# Shaping a minibinder against an O-methyltransferase

The target is an O-methyltransferase from Actinomycetes, possibly one domain of it, and the binder has 94 residues.

Target sequence: MIQGGDVRREEADQEAVEIVPRLRPGGLVVLDNVFLAGRVFDPAYQEEHHLAMRRLNDAIVGDERVEAVMLPVRDGVTLARKR

Starting binder: SSEELKQAVEKIKRSLLKAAGLDPDEVDEEEDEVDDDVEFYIDATPGGVKVTLILDLDEDNEEFIEAFKEGFAEFIREYSDDDSALERFERLFD

Predicted structure:
Amino acid sequence: MIQGGDVRREEADQEAVEIVPRLRPGGLVVLDNVFLAGRVFDPAYQEEHHLAMRRLNDAIVGDERVEAVMLPVRDGVTLARKR
Amino acid sequence: SSEELKQAVEKIKRSLLKAAGLDPDEVDEEEDEVDDDVEFYIDATPGGVKVTLILDLDEDNEEFIEAFKEGFAEFIREYSDDDSALERFERLFD
């Protein structure tokens, strides 16, 4: 059974991390707009949503339960595949 | 940017539905309940737009994995001219 998507506030970053334990091995999550037009790499941008995206990016890349790749495609796309 | 990824996601969703033997145009109001192994998800946040696609696939579900790989590789080739991006993407499935 397929569940529909929800519109979320900035807390959706935490929802993406919470999805990983629920995936079966081989499951995939795709995150879009992970570079925030490059602002995640620019220290001049320090608003909460910039900090939250940096934390999400670090958490996904460092999560041993997934193999993750951040692709420099337009606004940044992360794919994480459950081991 | 995010609209181009949404278009690629929709193309992938249609390919997955067709691979499951379903007519994508007829499942609109029941789309979220098409298959227990596949979950489509789109999220947005107030401080930025984040589109999430979730494929809760068994690692043995090679038909759906291949459909996703083909659709997303096309998106990468169209929106990136960086050869390493496609190579890094494909290695995720090695």

The site centers on the target's strand from Gly27 to Asp32, which pairs with the binder's second strand. Beside it, the binder's helices cover a largely hydrophobic patch including the target's Val69, Leu71, Val77 and Leu79. Every structure and binding outcome here is computed, not measured.

Each design makes swaps in the binder and is compared with the current lead, initially the starting sequence.

## Design 1: S2R/E4D/F40Y/F72I

Problem: Binder Glu4 forms a salt bridge with target Arg74, and Phe72 rests on the target's Val77 and Leu79. Ser2 and Phe40 have no lasting contacts. What follows from changing all four?

Solution: Predicted affinity falls sharply, and no reliable pose emerges. The smaller Ile72 may underfill the hydrophobic patch, but no swap is isolated.

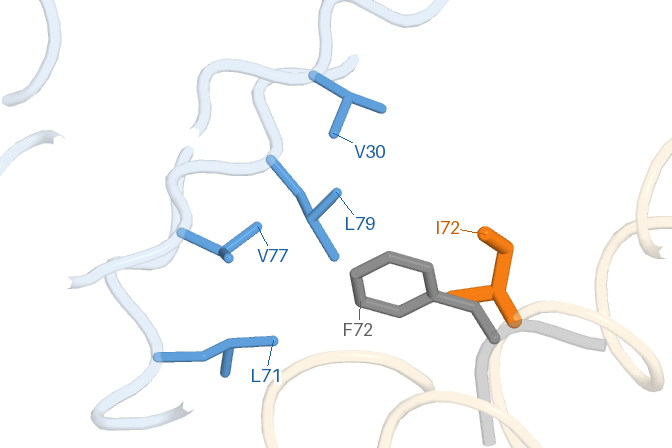
F72I beside target Val30, Leu71, Val77 and Leu79, with the old side chain gray, the new one orange and target residues blue. Each close-up shows one of several predicted models, with close polar atoms joined by dashes; the description keeps to bonds found in a majority of the models.

## Design 2: E59R

Problem: Binder Glu59, in a loop, lies against target Pro25 and shares a backbone hydrogen bond with it. Does reversing its charge matter?

Solution: Predicted binding is about the same, so the lead stays. Arg59 only grazes Pro25, suggesting that this contact contributes little.

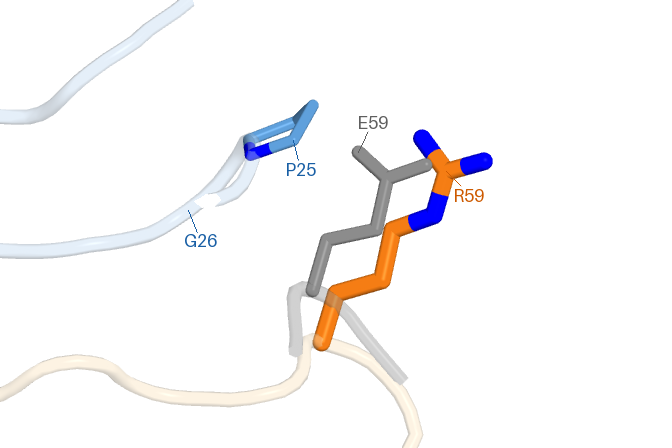
E59R near target Pro25 and Gly26.

## Design 3: F40M/L55R

Problem: In the binder's strands, Phe40 has no regular target partner, while Leu55 meets target Leu28 through both backbone and side chain. How do methionine and arginine fare?

Solution: The predicted effect is strongly negative, leaving no dependable pose. Burying a charge against Leu28 is a plausible cause, though this pair cannot establish it.

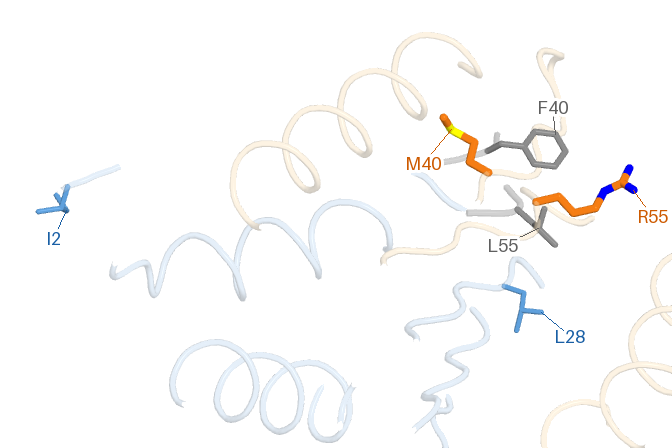
L55R and F40M, with target Ile2 and Leu28.

## Design 4: L16M/K50N

Problem: Binder Leu16 has no consistent target contact, and Lys50, on the pairing strand, forms a salt bridge with target Asp13. What happens with methionine and a neutral amide?

Solution: This design is predicted to bind more tightly and becomes the current lead. Met16 gains no partner, and Asn50 merely brushes the target's Asp32 and Asn33. The salt bridge seems dispensable, but the contacts do not explain the gain.

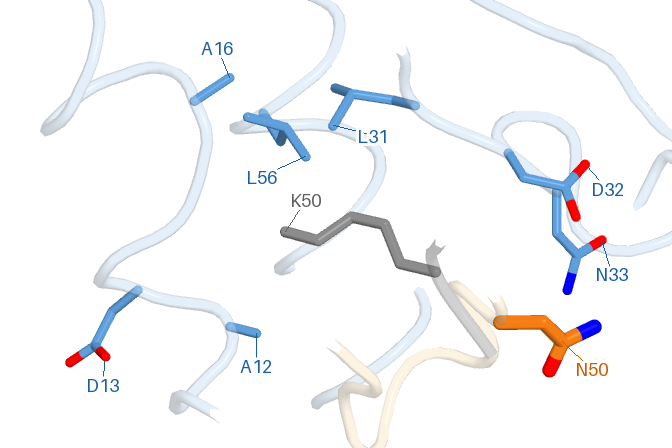
K50N near target Asp13, Asp32 and Asn33.

## Design 5: E39L/L92A

Problem: Binder Glu39 holds no steady contact. Leu92, in the second helix, nestles against the target's Glu67, Leu79 and Arg81, with a backbone hydrogen bond to Arg81. What do leucine at 39 and alanine at 92 do?

Solution: The design comes out far behind in the prediction, without a trustworthy pose. Alanine probably leaves a hollow, although E39L could contribute.

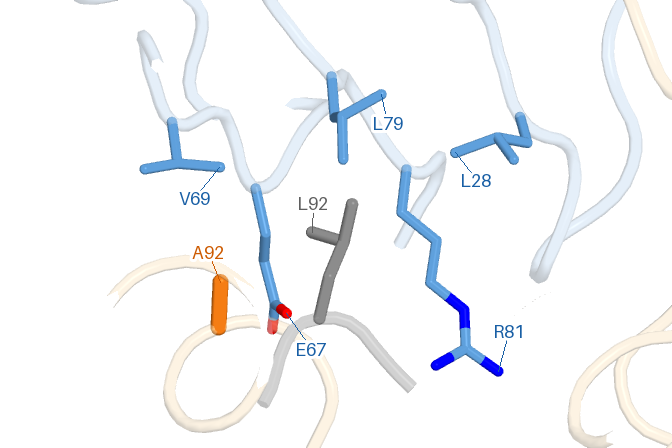
L92A facing target Glu67, Leu79 and Arg81.

## Design 6: D36L/L92F

Problem: Binder Asp36 skims target Arg24, and Leu92 occupies the same Glu67, Leu79 and Arg81 surface. What about leucine at 36 and an aromatic ring at 92?

Solution: Predicted affinity holds level, and the lead stays. Leu36 finds no partner. Phe92 also reaches the target's Ala68, Val69 and Ala80, but binder Phe68 loses target Leu79, among other shifts. Gains and losses may cancel.

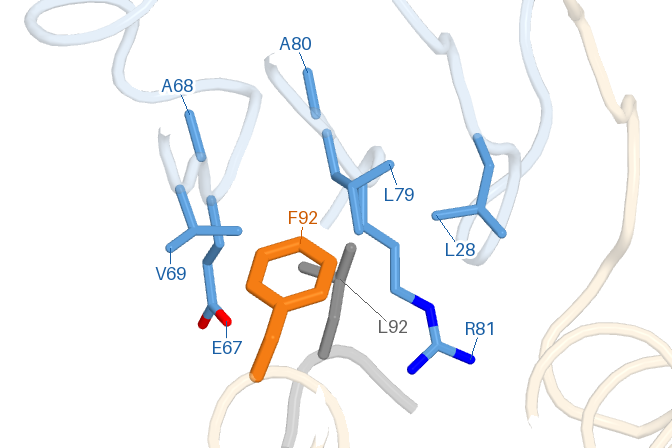
L92F among target Glu67, Val69, Leu79 and Arg81.

## Design 7: L92M

Problem: Can methionine alone stand in for binder Leu92 against the target's Glu67, Leu79 and Arg81?

Solution: The design is predicted to bind more weakly. Met92 adds the target's Val69 and Ala80 but gives up Glu67, while binder Phe72 loses target Leu79. A flexible chain may brace this patch less well than leucine or phenylalanine.

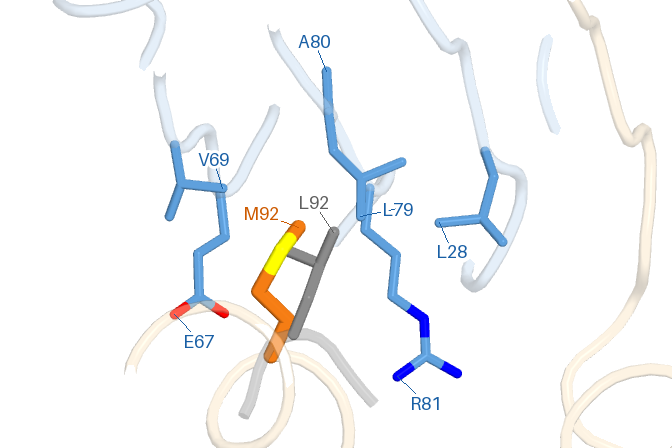
L92M beside target Glu67, Val69, Leu79 and Arg81.

## Design 8: S2D/E39W

Problem: Binder Ser2 lightly touches target Arg74, and Glu39 has no fixed partner. What do an acid and a large ring bring?

Solution: The prediction is essentially unchanged, so neither is kept. Asp2 sits near the target's like-charged Asp32 and Asp75, and Trp39 finds no lasting contact. Both positions seem peripheral.

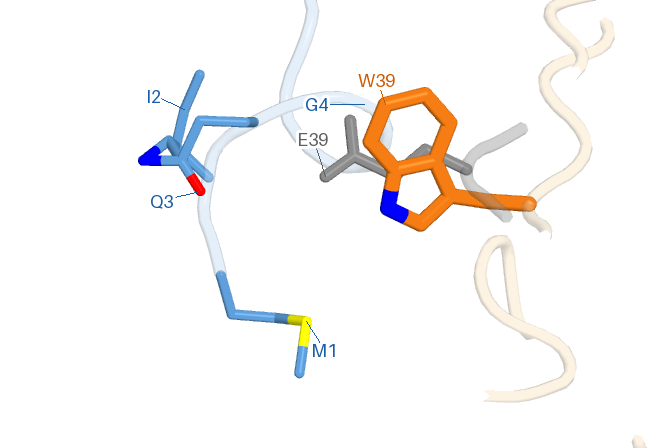
E39W with target Met1, Ile2, Gln3 and Gly4.

## Design 9: L5N/D43N

Problem: Binder Leu5 leans on target Asp32, and Asp43 just reaches target Arg9. How does asparagine serve at both?

Solution: The predicted effect is neutral, and the lead stays. Neither asparagine engages the target, while binder Pro46 picks up target His49. The old contacts appear to matter little here.

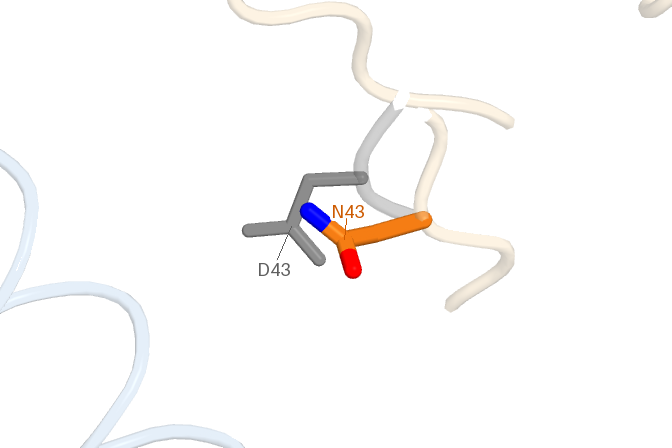
D43N, with the old binder laid onto the new pose and no target residue close enough to draw.

## Design 10: E39L/F93Y

Problem: Binder Glu39 still lacks a partner, and Phe93 lies against the target's Leu28 and Arg81. What comes of leucine at 39 and an added hydroxyl at 93?

Solution: Predicted binding matches the lead, which stays. Tyr93 keeps Arg81 but leaves Leu28, and Leu39 makes no firm contact. Since E39L is tolerated here, L92A is the likelier cause in design 5.

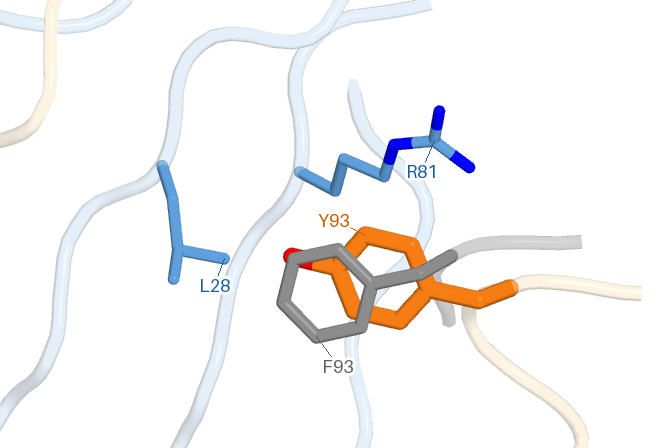
F93Y beside target Leu28 and Arg81.

## Design 11: F75Q/F93Y

Problem: Binder Phe75, in the first helix, covers the target's Val73 and Arg74, while Phe93 meets Leu28 and Arg81. What if both become more polar?

Solution: Predicted affinity falls steeply, and no pose is convincing. F93Y was tolerated in design 10, which implicates F75Q. Glutamine probably cannot replace the ring's broad nonpolar face.

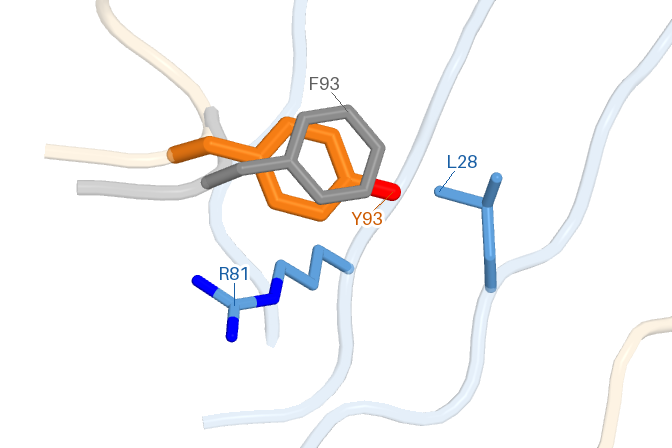
F93Y with target Leu28 and Arg81.

## Design 12: F40M

Problem: Binder Phe40, on the first strand, makes no sustained target contact. What does methionine do by itself?

Solution: The prediction hardly moves, and the lead stays. Met40 is equally uninvolved, which points to L55R as the trouble in design 3.

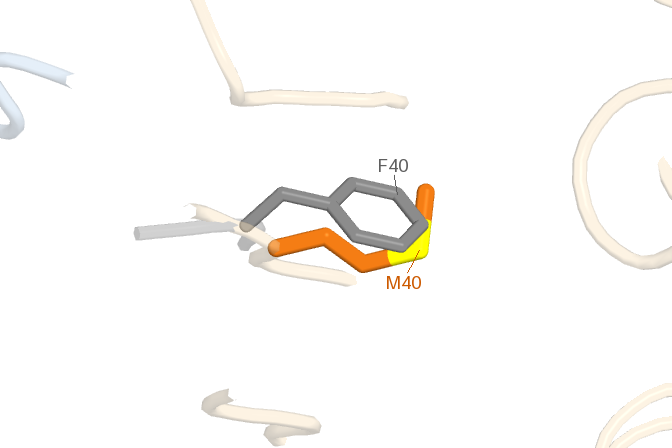
F40M, with no target residue near enough to draw.

## Design 13: G47E

Problem: Binder Gly47, in the loop between the strands, has only a glancing contact with target His49. What happens when it acquires an acidic side chain?

Solution: The predicted effect is positive, making this the current lead. Glu47 forms a salt bridge with target Arg39, hydrogen bonds to His49 and His50, and rests against Leu36 and Ala37. Its carboxylate likely suits this cluster of positive charge and hydrogen bond donors, which glycine has no side chain to reach.

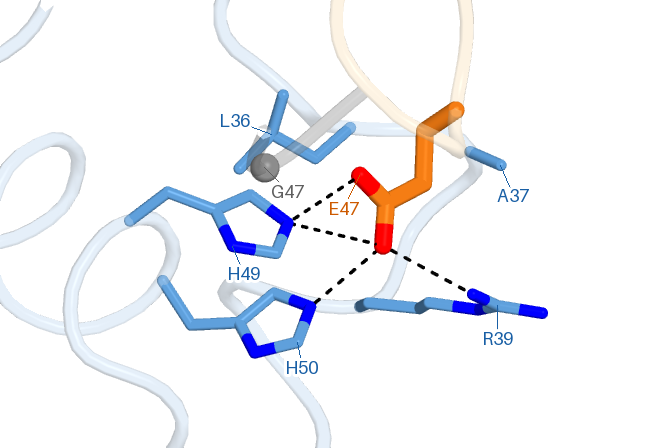
G47E among target Leu36, Ala37, Arg39, His49 and His50, with the old binder laid onto the new pose.

## Design 14: I76L

Problem: Binder Ile76, in the first helix, sits against target Leu71. Does moving its branch point matter?

Solution: The design comes out behind in the prediction. Leu76 keeps Leu71 and adds target Val73, but the backbone hydrogen bond from binder Leu57 to target Gly27 disappears. The altered shape may nudge the strand pairing.

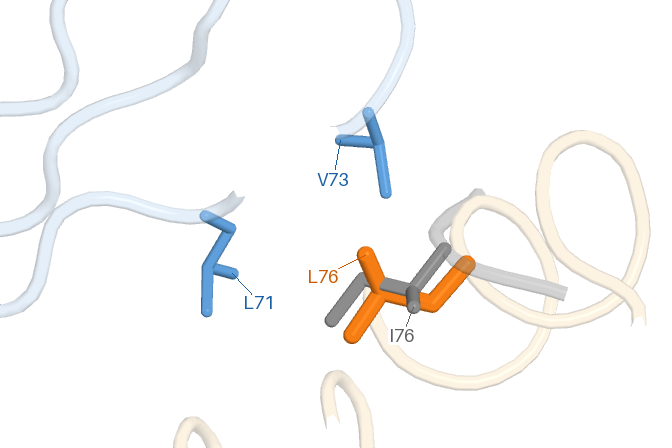
I76L next to target Leu71 and Val73.

## Design 15: I54V/A85S

Problem: Binder Ile54, on the pairing strand, contacts target Ile19. Ala85, in the second helix, brushes the target's Leu71 and Val73. How do valine and serine compare?

Solution: Predicted affinity rises, and this becomes the current lead. Val54 retains Ile19, Ser85 also grazes target Pro72, and binder Tyr79 gains target Val73. The helices may settle more snugly, but neither swap can be credited alone.

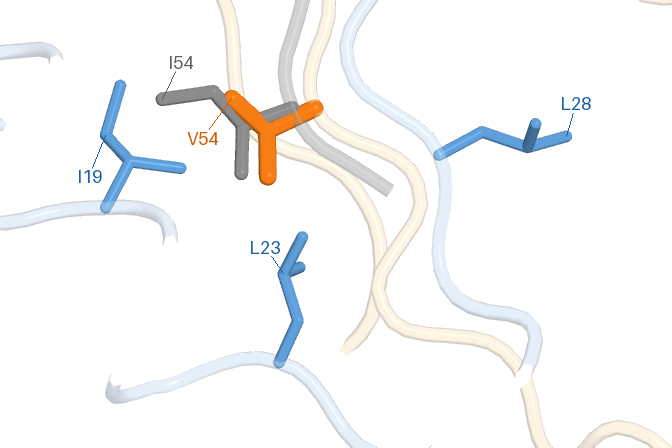
I54V near target Ile19, Leu23 and Leu28.

## Design 16: D28K/T45V/V51I/L55I

Problem: Binder Asp28 has no stable partner, and Thr45 touches target His49. Val51 and Leu55 pair their backbones with the target's Asp32 and Leu28 respectively, and Leu55 adds side-chain contact. What do these four swaps yield?

Solution: The design comes out ahead in the prediction and becomes the current lead. Val45 keeps His49, Lys28 stays unengaged, and both backbone pairings persist, though Ile55 loses the side-chain contact. Isoleucine's preference for strands might help, but the contacts offer no clear explanation.

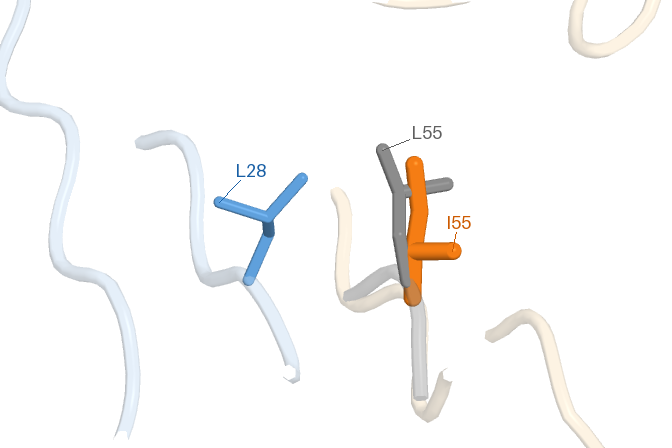
L55I beside target Leu28.

## Design 17: D43H/I55M/E59L/F93W

Problem: Binder Asp43 now forms a salt bridge with target Arg9. Ile55 pairs with target Leu28, Glu59 meets Pro25, and Phe93 touches Leu28 and Arg81. What results from replacing all four?

Solution: The predicted effect is negative. His43 trades Arg9 for target Glu10, and Leu59 lets go of Pro25. Met55 adds side-chain contact with Leu28, while Trp93 keeps both partners. The lost polar contacts may contribute, but similar swaps at 43 and 59 were neutral earlier, so the cause is unclear.

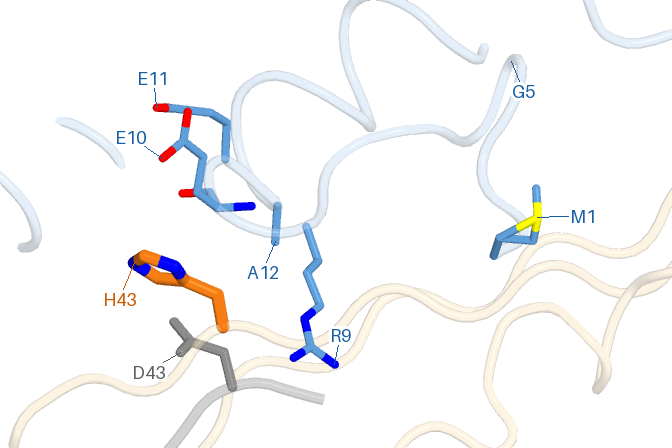
D43H near target Arg9, Glu10 and Glu11.

## Design 18: A20Y/L53P

Problem: Binder Ala20 skims target Arg74. Leu53, midway along the pairing strand, holds target Val30 through backbone hydrogen bonding and side-chain contact. What do tyrosine and proline do?

Solution: The design is predicted to bind far more weakly, and its pose shifts. Pro53 moves to target Asp32, Tyr20 reaches His49, and binder Val45 and Pro46 lose His49. Proline lacks a backbone NH and probably breaks the pairing, though A20Y is not tested separately.

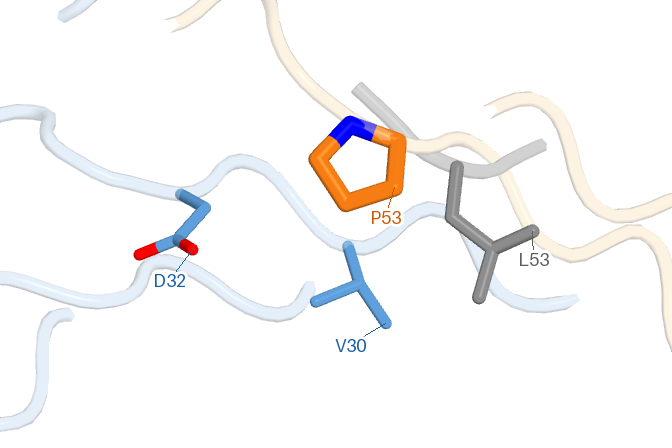
L53P with target Val30 and Asp32.

## The overall lead

Design 16 is the best, carrying L16M/D28K/T45V/G47E/K50N/V51I/I54V/L55I/A85S. It is predicted to bind far more tightly than the start, with a confidently modelled interface.

Final binder: SSEELKQAVEKIKRSMLKAAGLDPDEVKEEEDEVDDDVEFYIDAVPEGVNITLVIDLDEDNEEFIEAFKEGFAEFIREYSDDDSSLERFERLFD

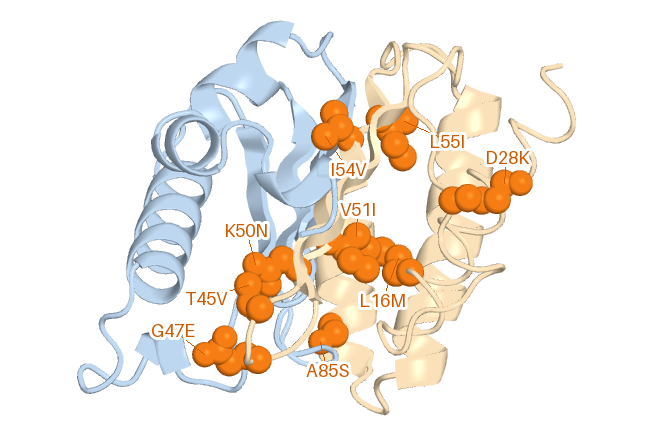
The final complex, with the target pale blue, the binder pale orange and side chains that differ from the start as orange spheres.

## What this target wants

The predictions favor an unbroken strand pairing, with binder positions 51, 53, 55 and 57 bonded to the backbone of the target's Asp32, Val30, Leu28 and Gly27. Nonpolar side chains suit 51 and 53 to 55, while proline at 53 and arginine at 55 appear costly.

They also favor full hydrophobic coverage by the binder's helices: phenylalanines at 68, 72 and 89 over target Leu79, Phe75 against target Arg74, isoleucine rather than leucine at 76, and leucine or phenylalanine at 92. Alanine or methionine at 92, glutamine at 75 and possibly isoleucine at 72 are best avoided.

At the rim, the clearest single predicted gain is glutamate at binder position 47, facing the target's Arg39, His49 and His50. Binder Asp37 and Asp56 also form salt bridges with target Arg24, though neither is varied. Positions 39, 40 and 59 appear tolerant, and extra contacts alone do not guarantee tighter predicted binding.